# A nanobody against the helical face of a YCII-related protein

A lysine projects from a helix of the YCII-related domain-containing protein from Bacillota, offering a partner both a hydrocarbon stem to lean on and a charged tip to pair with. The binder considered here is a nanobody (VHH) whose recognition loops, CDR1 to CDR3, cover this lysine and the helical surface around it.

Target sequence: MILYAAILKTIDPKKDAEILDVHKAYLQKYIDEGKIFAKGPFTDHSGGLVIYKVDSYEEAKKLAENDPAVLEKSRTLTLKEWRSNIE

Starting nanobody sequence: ELQLVESGGGLVQAGGSLTVSCAASGDIKRIFITGWSRQAPGKERELVAEILLNGSTYYADTVKGRFTISRDNAKNTLYLQMNSLKPEDTAMYYCAALVAVSSGKYAEHWGQGTQVTVSG

Predicted structure:
């Protein structure tokens, strides 16, 4: 299936800590709506990965850019369309 | 602690316009989505509109093109401009907020509501 990988790199750790709960709550809302397939932090603490399950790149971009961590510029966003082998 | 207070409801004739407002006070820093829901007598509460932190909006199909949600961040006030009102828009209108709580969870908060009645 086609998924969308949002790679988040932490660039402002102080700001990131201030908004972490809001970032997680945002992700949880879209998990509850079935729009996030998987998410989690990288073990080296450099940031995290969010895998969106949505119908288009534009929808994925809208959700990823609205992530509080991206809006507050605590993390940078790289968004890739991913042709996964997941059924 | 978080308080949401709606105002601006009233009686309006079909085809008319009305703006309802929602003032937020208290613990507003943890709000990440705000919006409007409505409940008509004998029906379930339904989502009308939402606005995200960057200003992106979502509308129910029943109100698209007629209703506009907006936010004044300086006043911590949410608005719903309702145009081309129909009798079926008659409902109690609730302001709602999604609020981050501990451990990446969230809760939905809403106010007491403001009545909108469309006659004709």
């Amino acid at each position: 299936m086609i998924l969308y990988a949002a790679i988040l790199k932490t660039i402002d750790p102080k700001k990131d800590a201030e908004i972490l709960d809001v970032h997680k709550a945002y992700l949880q809302k879209y998990i509850d709506e079935g729009k996030i397939f998987a998410k989690g932090p990288f073990t080296d603490h450099s940031g995290g990965l969010v895998i969106y399950k949505v119908d288009s790149y534009e929808e994925a971009k809208k959700l990823a850019e609205n992530d509080p961590a991206v809006l507050e510029k605590s993390r940078t966003l790289t968004l890739k369309e991913w042709r996964s082998n997941i059924e | 602690e978080l308080q949401l207070v709606e105002s601006g409801g009233g009686l309006v004739q079909a085809g008319g316009s009305l703006t309802v407002s929602c003032a937020a006070s208290g613990d507003i820093k943890r709000i990440f989505i705000t919006g409007w829901s409505r409940q008509a007598p004998g029906k379930e509460r339904e989502l009308v509109a939402e606005i995200l932190l960057n200003g992106s909006t979502y509308y129910a199909d029943t109100v698209k093109g007629r209703f506009t949600i907006s936010r004044d961040n300086a006043k911590n006030t949410l608005y719903l401009q309702m145009n081309s009102l129909k009798p079926e828009d008659t409902a109690m209108y609730y302001c709602a907020a999604l609020v981050a709580v501990s451990s990446g969870k969230y809760a939905e908060h809403w106010g007491q509501g403001t009545q909108v009645t469309v006659s004709g």

Every structure and outcome here is computed, and none comes from measurement. Residues are numbered sequentially along each chain, not by an antibody scheme.

The lysine is target Lys29, and at the start binder Phe32, Ile33, Leu98 and Tyr106 gather around it. CDR2 meets another helical stretch, where binder Asn54 and Ser56 hydrogen-bond to target Asn66. Each candidate carries script-chosen replacements in the binder, and is built from and compared with the best design so far.

## 1. Leu52Gly, Val99Ala and Val101Thr

Binder Leu52 in CDR2 rests against target Asn66. In CDR3, Val99 has no lasting contact and Val101 grazes target Asp21. Introducing Leu52Gly, Val99Ala and Val101Thr greatly decreases predicted affinity, and no reliable bound arrangement emerges. Glycine removes a packing side chain and loosens the backbone, a plausible cause, although the CDR3 changes may contribute.

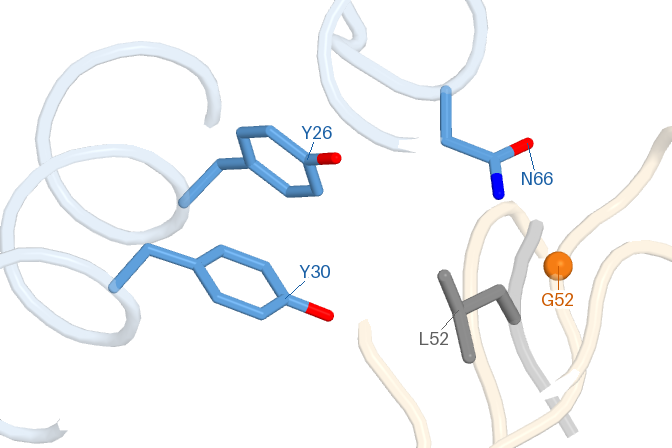
Leu52Gly near target Tyr26, Tyr30 and Asn66, with the old side chain gray, the new residue orange and target residues blue. These views use one predicted model apiece and draw its polar contacts as dashes; the text counts only contacts that most of the models share.

## 2. Leu52Gly, Tyr58Asp and Val99Ala

Leu52Gly and Val99Ala recur with Tyr58Asp, which replaces a CDR2 ring that brushes target Lys62. Binding drops, per the model. The complex is too uncertain for its contacts to be read. Lost packing from Leu52 is again a reasonable suspect, but its effect cannot be separated from the others.

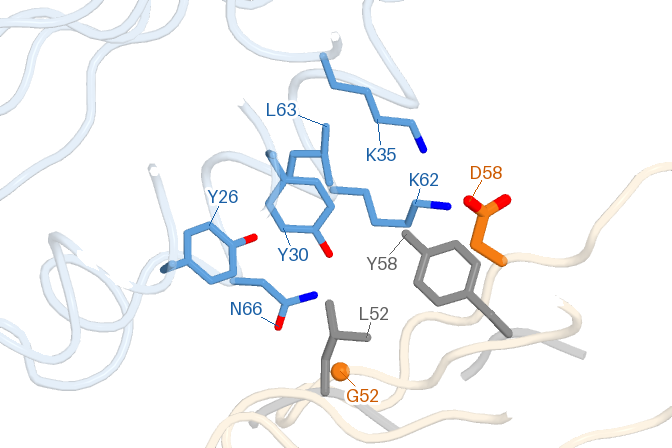
Tyr58Asp and Leu52Gly, with target Tyr26, Tyr30, Lys62 and Asn66.

## 3. Phe32Leu and Gly104Asp

Binder Phe32 in CDR1 lies across target Ala25, Tyr26 and Lys29, while Gly104 in CDR3 skims target Asp21, Lys24, Ala25 and Gln28. With Phe32Leu and Gly104Asp in place, the binder is predicted to roughly match the best design so far, and neither is kept.

Leucine still covers target Ala25 and Tyr26, suggesting that a smaller hydrophobic group can do much of the ring's work. The aspartate makes only glancing contact. Binder Asn54 and Ser56 lose hydrogen bonds to target Asn66, perhaps offset by Asn54 bonding to the backbone of target Lys62 and Tyr106 settling against target Asp32.

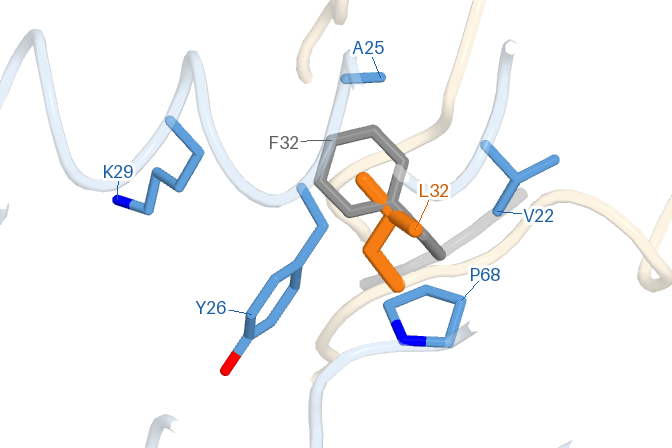
Phe32Leu, with target Val22, Ala25, Tyr26 and Lys29.

## 4. Leu53Val and Gly104Arg

Leu53Val shortens a CDR2 side chain that sits against target Leu71, and Gly104Arg puts a long cation where glycine skims the helix. The resulting complex is predicted to be far looser, with no dependable geometry. Valine may fall short of its partner, or arginine may be crowded or repelled near target Lys24.

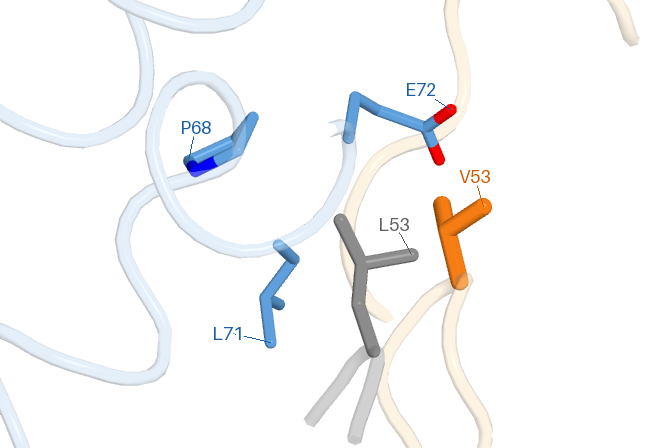
Leu53Val, with target Pro68, Leu71 and Glu72.

## 5. Thr57Gln, Gly104Ser and Tyr106Trp

Binder Tyr106 lies on target Gln28 and Lys29 and hydrogen-bonds to target Asp32. Thr57 only grazes target Lys62, and Gly104 the helix around target Ala25. The predicted consequence of Thr57Gln, Gly104Ser and Tyr106Trp for complex formation is a loss, and the binder's placement is uncertain. Tryptophan is bulkier than tyrosine and lacks its hydroxyl, so it may fail to reproduce that bond.

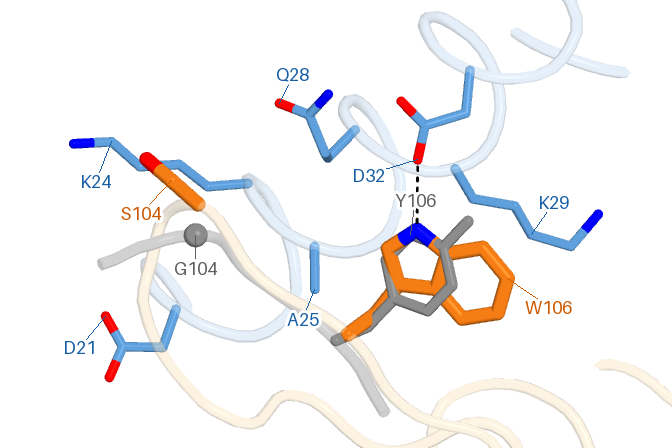
Tyr106Trp and Gly104Ser, with target Ala25, Gln28, Lys29 and Asp32.

## 6. Glu50Tyr, Ser56His and Ala100Tyr

Binder Glu50 just reaches target Lys29, Ser56 hydrogen-bonds to target Asn66, and Ala100 nestles against target Val22. Glu50Tyr, Ser56His and Ala100Tyr are worth a look because together they severely impair modelled binding. No convincing complex results. Each replacement brings in a ring, and the snug sites of alanine and serine may lack room for one.

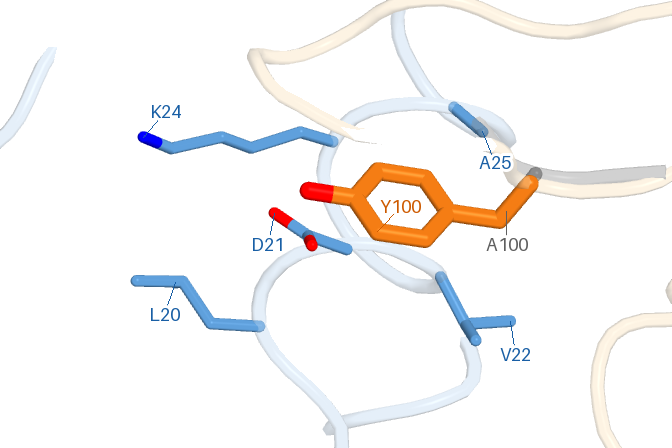
Ala100Tyr laid onto the earlier design's pose, with target Asp21, Val22 and Ala25.

## 7. Arg30Ala, Ser103His and Tyr106Trp

Binder Arg30 forms a salt bridge with target Asp21, which Ser103 lightly touches, and Tyr106 spans target Gln28, Lys29 and Asp32. Introducing Arg30Ala, Ser103His and Tyr106Trp decreases predicted affinity and leaves the interface unresolved. Alanine cannot keep the ion pair, but Tyr106Trp, shared with candidate 5, is also a plausible cause.

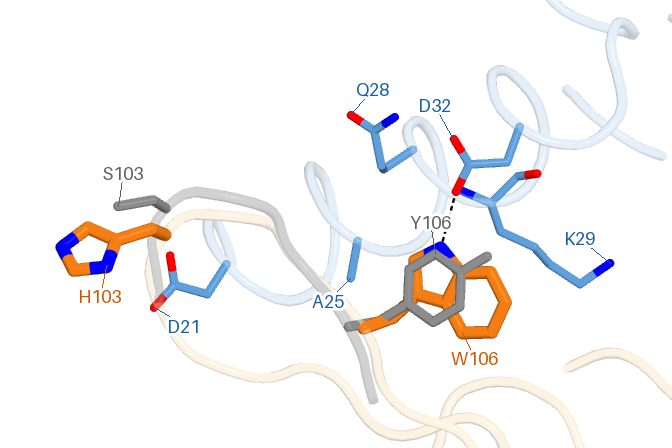
Tyr106Trp and Ser103His, with target Asp21, Gln28, Lys29 and Asp32.

## 8. Phe32Arg, Ile33Gln and Asn54Leu

Binder Phe32 and Ile33 both press on target Lys29, while Asn54 hydrogen-bonds to target Asn66 and touches target Leu71. When Phe32Arg, Ile33Gln and Asn54Leu are tried, computed binding falls steeply, and the binder finds no trustworthy position. Arginine probably brings positive charge close to the lysine, and leucine's side chain cannot hydrogen-bond, so both helical stretches may lose suitable partners.

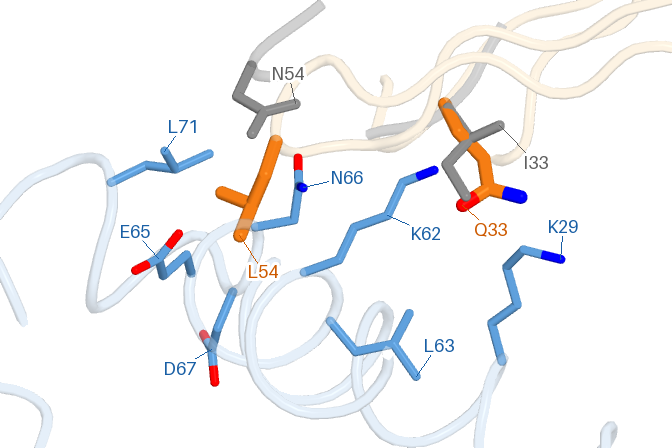
Asn54Leu and Ile33Gln laid onto the earlier design's pose, with target Lys29, Asn66 and Leu71.

## 9. Thr57Glu

Binder Thr57 makes only marginal contact with target Lys62. With Thr57Glu in place, the binder is expected to bind about as well as before. The glutamate finds no steady partner, and binder Ser56 loses its hydrogen bond to target Asn66. An acid here probably points the wrong way to pair with the lysine. The starting sequence remains the best design so far.

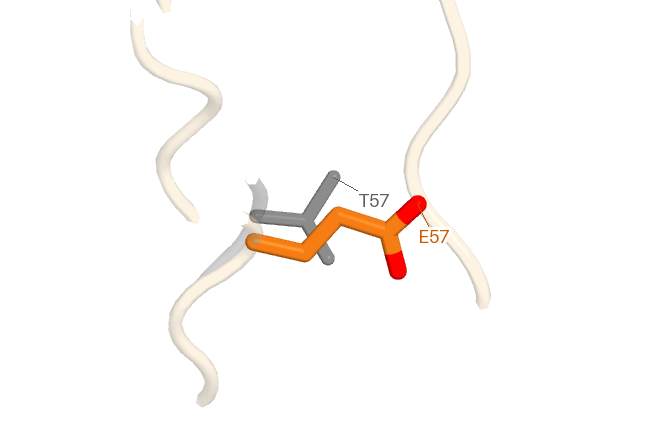
Thr57Glu, with no target residue close enough to be drawn.

## 10. Leu53Gln and Lys105Gly

Binder Leu53 leans on target Leu71, and Lys105 brushes target Ala25. The complex bearing Leu53Gln and Lys105Gly is predicted to be tighter, and both replacements are carried forward.

The contacts do not explain the gain. Both new residues keep the old partners, binder Asn54 slips off target Leu71, and binder Glu50 approaches the like charge of target Glu33. Removing a cation near a lysine-rich surface may help, as may a more pliable CDR3.

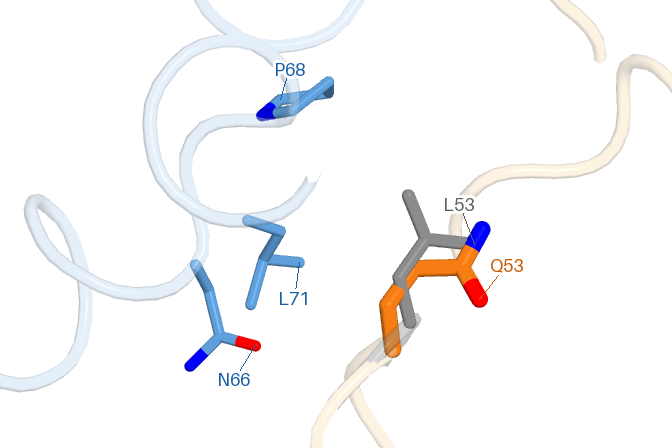
Leu53Gln, with target Asn66, Pro68 and Leu71.

## 11. Tyr58Asp

Tyr58Asp, now alone, replaces the ring that brushes target Lys62. Its computed consequence for complex formation is a gain, and it is kept. The aspartate forms a salt bridge with that lysine, the likely source of the improvement. The same replacement belonged to candidate 2, which shows how a useful change can go unnoticed in unfavorable company.

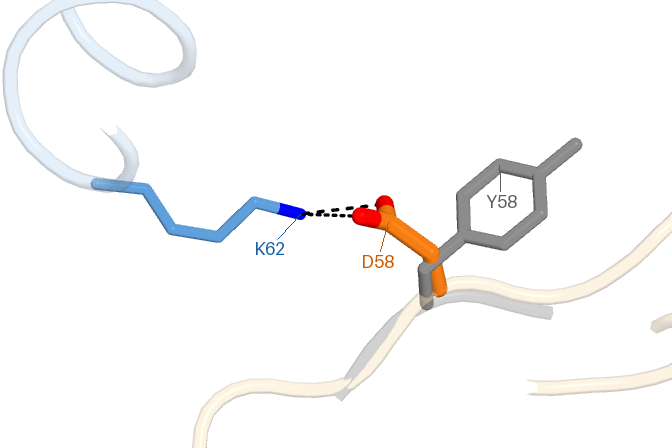
Tyr58Asp, with target Lys62.

## 12. Val101Leu, Gly104Glu and Tyr106Leu

Binder Gly104 by now shares a backbone-to-backbone hydrogen bond with target Ala25. Val101 grazes target Asp21, and Tyr106 still engages target Gln28, Lys29 and Asp32. Val101Leu, Gly104Glu and Tyr106Leu merit attention because they greatly impair predicted binding, leaving no well-defined complex. Leucine cannot supply the tyrosine's hydrogen bond, and glutamate may hinder the backbone's close approach.

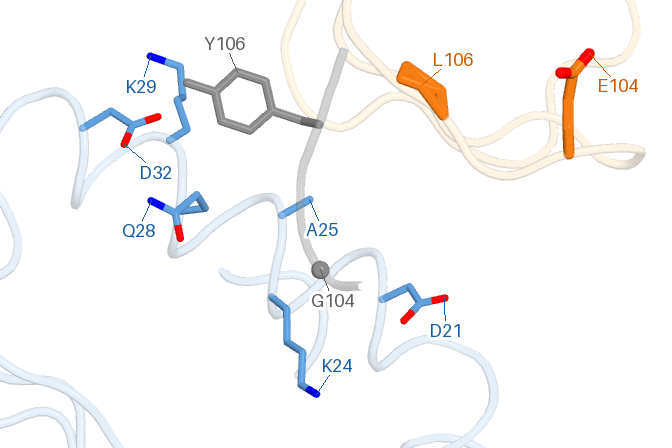
Tyr106Leu and Gly104Glu laid onto the earlier design's pose, with target Ala25, Gln28, Lys29 and Asp32.

## 13. Leu98Asp and Gly105Ser

Binder Leu98 lies against target Lys29, and Gly105 skims target Ala25. Introducing Leu98Asp and Gly105Ser decreases predicted affinity, so neither is kept. Yet the aspartate retains the packing and adds a salt bridge to the lysine, and binder Glu50 no longer sits near target Glu33. These contacts do not account for the loss. Serine may restrict the loop, or stripping water from the carboxylate may cost more than the bridge returns.

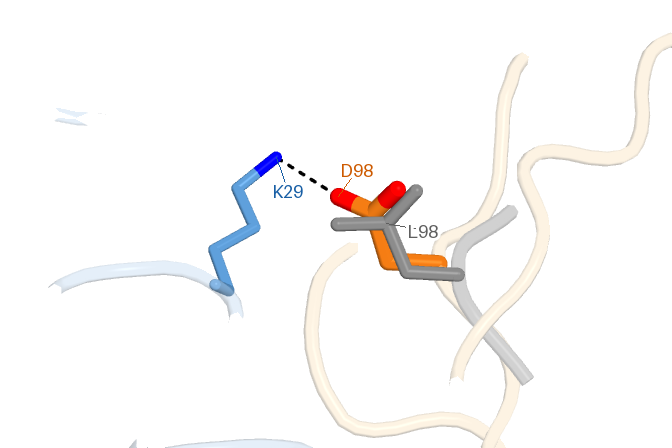
Leu98Asp, with target Lys29.

## 14. Glu50Leu, Asp58Trp and Ala100Tyr

In the best design so far, binder Glu50 pairs with target Lys29 while lying near target Glu33. Asp58 pairs with target Lys62, and Ala100 meets target Val22. On trying Glu50Leu, Asp58Trp and Ala100Tyr, binding drops sharply, per the model, and no credible arrangement remains. The acids can no longer serve the lysines, and Tyr100 may be too large, as suspected in candidate 6.

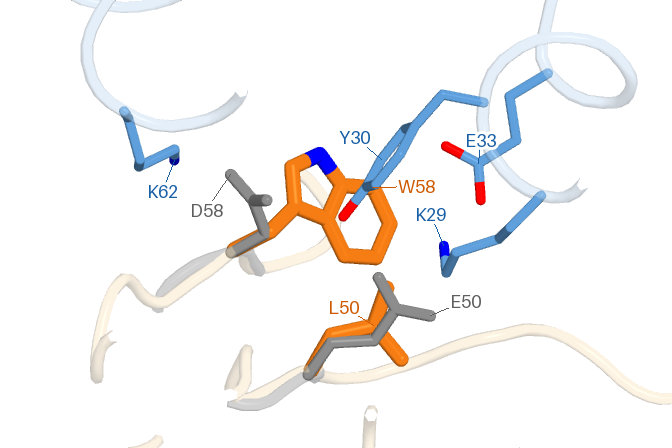
Asp58Trp and Glu50Leu laid onto the earlier design's pose, with target Lys29, Tyr30, Glu33 and Lys62.

## 15. Ile33Leu, Leu52Phe and Leu98Asp

At this stage binder Ile33 contacts target Lys29 and Tyr30, Leu52 contacts target Lys62 and Asn66, and Leu98 contacts target Lys29. With Ile33Leu, Leu52Phe and Leu98Asp in place, the binder is predicted to outbind the best design so far by a wide margin. All three are carried forward.

Phe52 additionally reaches target Leu63, Leu33 draws back to a light touch, and Asp98 takes over the salt bridge to target Lys29 from binder Glu50, which is no longer close to target Glu33. Binder Ser56 hydrogen-bonds to target Asn66, and Asp58 settles against target Lys62. Better filling by the phenyl ring is an attractive explanation, but no replacement is isolated here.

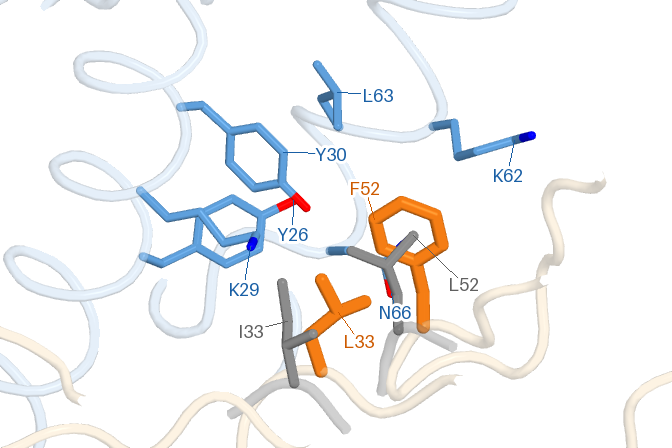
Leu52Phe and Ile33Leu, with target Lys29, Tyr30, Lys62, Leu63 and Asn66.

## 16. Asp98Asn

Asp98Asn keeps the shape but removes the charge of the residue bridged to target Lys29. The modelled complex is about as tight as before, and Asp98 stays. Asparagine preserves the packing without the salt bridge, which suggests that this ion pair adds little net stability.

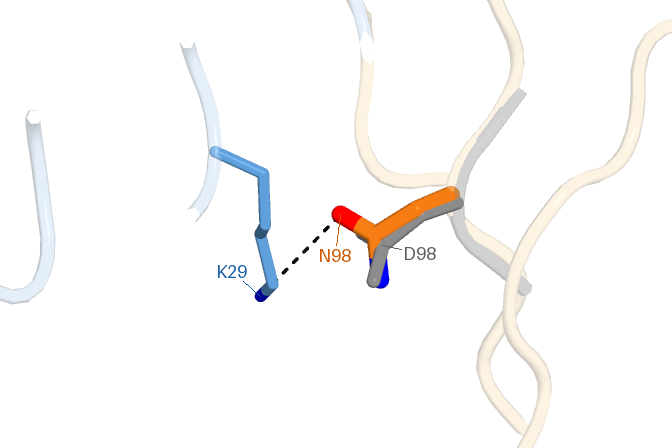
Asp98Asn, with target Lys29.

## 17. Phe52Trp

Binder Phe52 fits against target Lys62, Leu63 and Asn66. Phe52Trp is instructive because it strongly impairs predicted binding. The indole keeps those partners and adds target Tyr26 and Tyr30. However, binder Ser56 loses its hydrogen bond to target Asn66, and target Lys62 loses both its bond to the backbone of binder Thr57 and its packing with binder Asp58. The larger ring probably wedges the rest of CDR2 away from the helix.

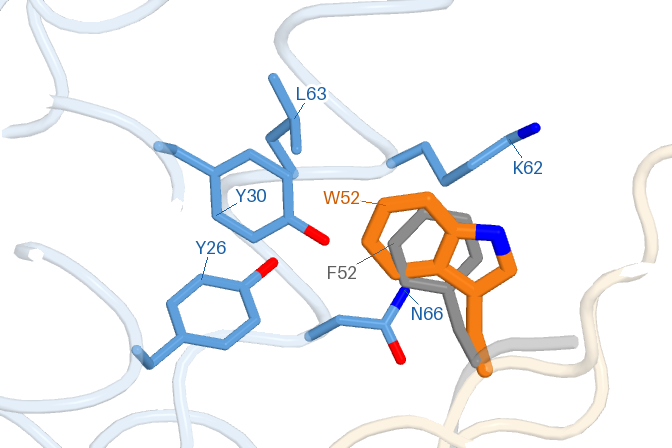
Phe52Trp, with target Tyr26, Tyr30, Lys62, Leu63 and Asn66.

## 18. Ser56Tyr and Gly104Gln

Binder Ser56 touches target Lys62 and bonds to target Asn66, while Gly104 bonds to the backbone of target Ala25. Introducing Ser56Tyr and Gly104Gln greatly decreases expected affinity. Tyrosine finds new hydrogen bonds to target Lys61 and Glu65, but both original bonds disappear, along with that between binder Thr57 and target Lys62. Glutamine merely grazes target Lys24. Either larger side chain may hold its loop off the surface.

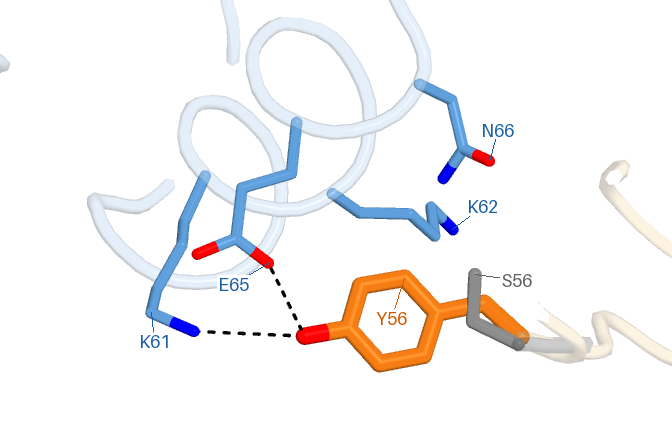
Ser56Tyr, with target Lys61, Lys62, Glu65 and Asn66.

## 19. Asp58Tyr and Asp98Tyr

Binder Asp58 and Asp98 form salt bridges with target Lys62 and Lys29, respectively. When Asp58Tyr and Asp98Tyr are tried, modelled binding drops. Tyr98 still rests on its lysine, whereas Tyr58 has no lasting contact. Both bridges are gone, and candidates 11 and 16 suggest that the one at position 58 matters more.

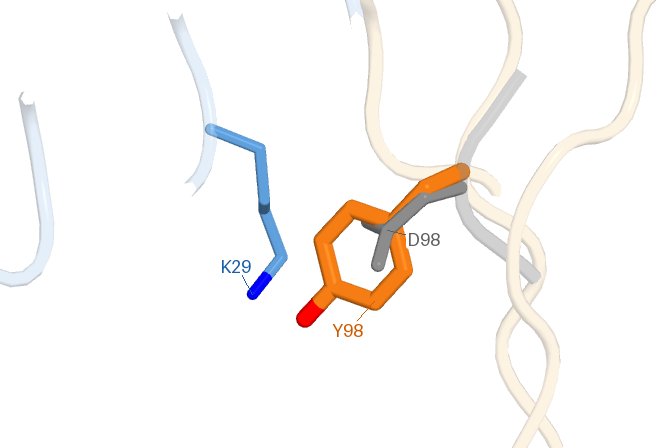
Asp98Tyr, with target Lys29.

## The final design and what the target wants

Candidate 15 is the best overall, with a confidently modelled interface and predicted binding far better than at the start. It carries Ile33Leu, Leu52Phe, Leu53Gln, Tyr58Asp, Leu98Asp and Lys105Gly.

Final nanobody sequence: ELQLVESGGGLVQAGGSLTVSCAASGDIKRIFLTGWSRQAPGKERELVAEIFQNGSTDYADTVKGRFTISRDNAKNTLYLQMNSLKPEDTAMYYCAADVAVSSGGYAEHWGQGTQVTVSG

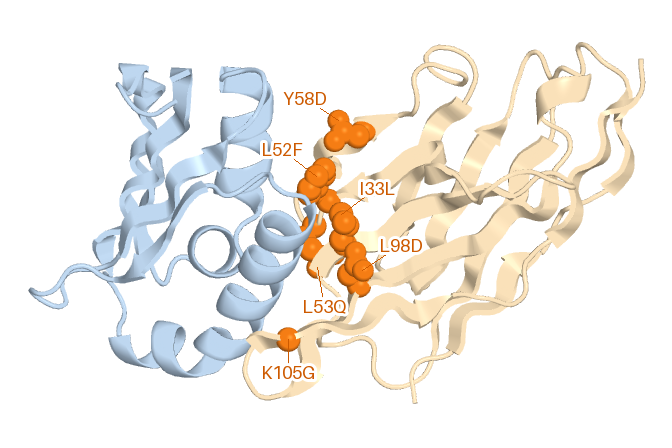
The final complex, with the target pale blue, the binder pale orange and side chains that differ from the start as orange spheres.

In CDR2, the predictions favor phenylalanine at binder position 52, against target Lys62, Leu63 and Asn66, and aspartate at 58, paired with target Lys62. The aspartate is the only gain traced to a single replacement. Compact polar residues, binder Asn54 and Ser56, supply hydrogen bonds to target Asn66, while Gln53 covers target Leu71.

Around target Lys29, they favor a hydrophobic residue at binder position 32, aspartate or asparagine at 98, and tyrosine at 106 to reach target Asp32. Binder Ala100 and Gly104 let CDR3 approach target Val22 and Ala25, although aspartate at 104 is tolerated in an early candidate. Most of these preferences rest on combined replacements and are less certain.

The predictions argue against tryptophan at binder position 52 and, more tentatively, against glycine there, rings at 56 or 100, and the loss of Tyr106. They favor side chains that fill the available space while leaving the loops close enough to keep their hydrogen bonds to the target.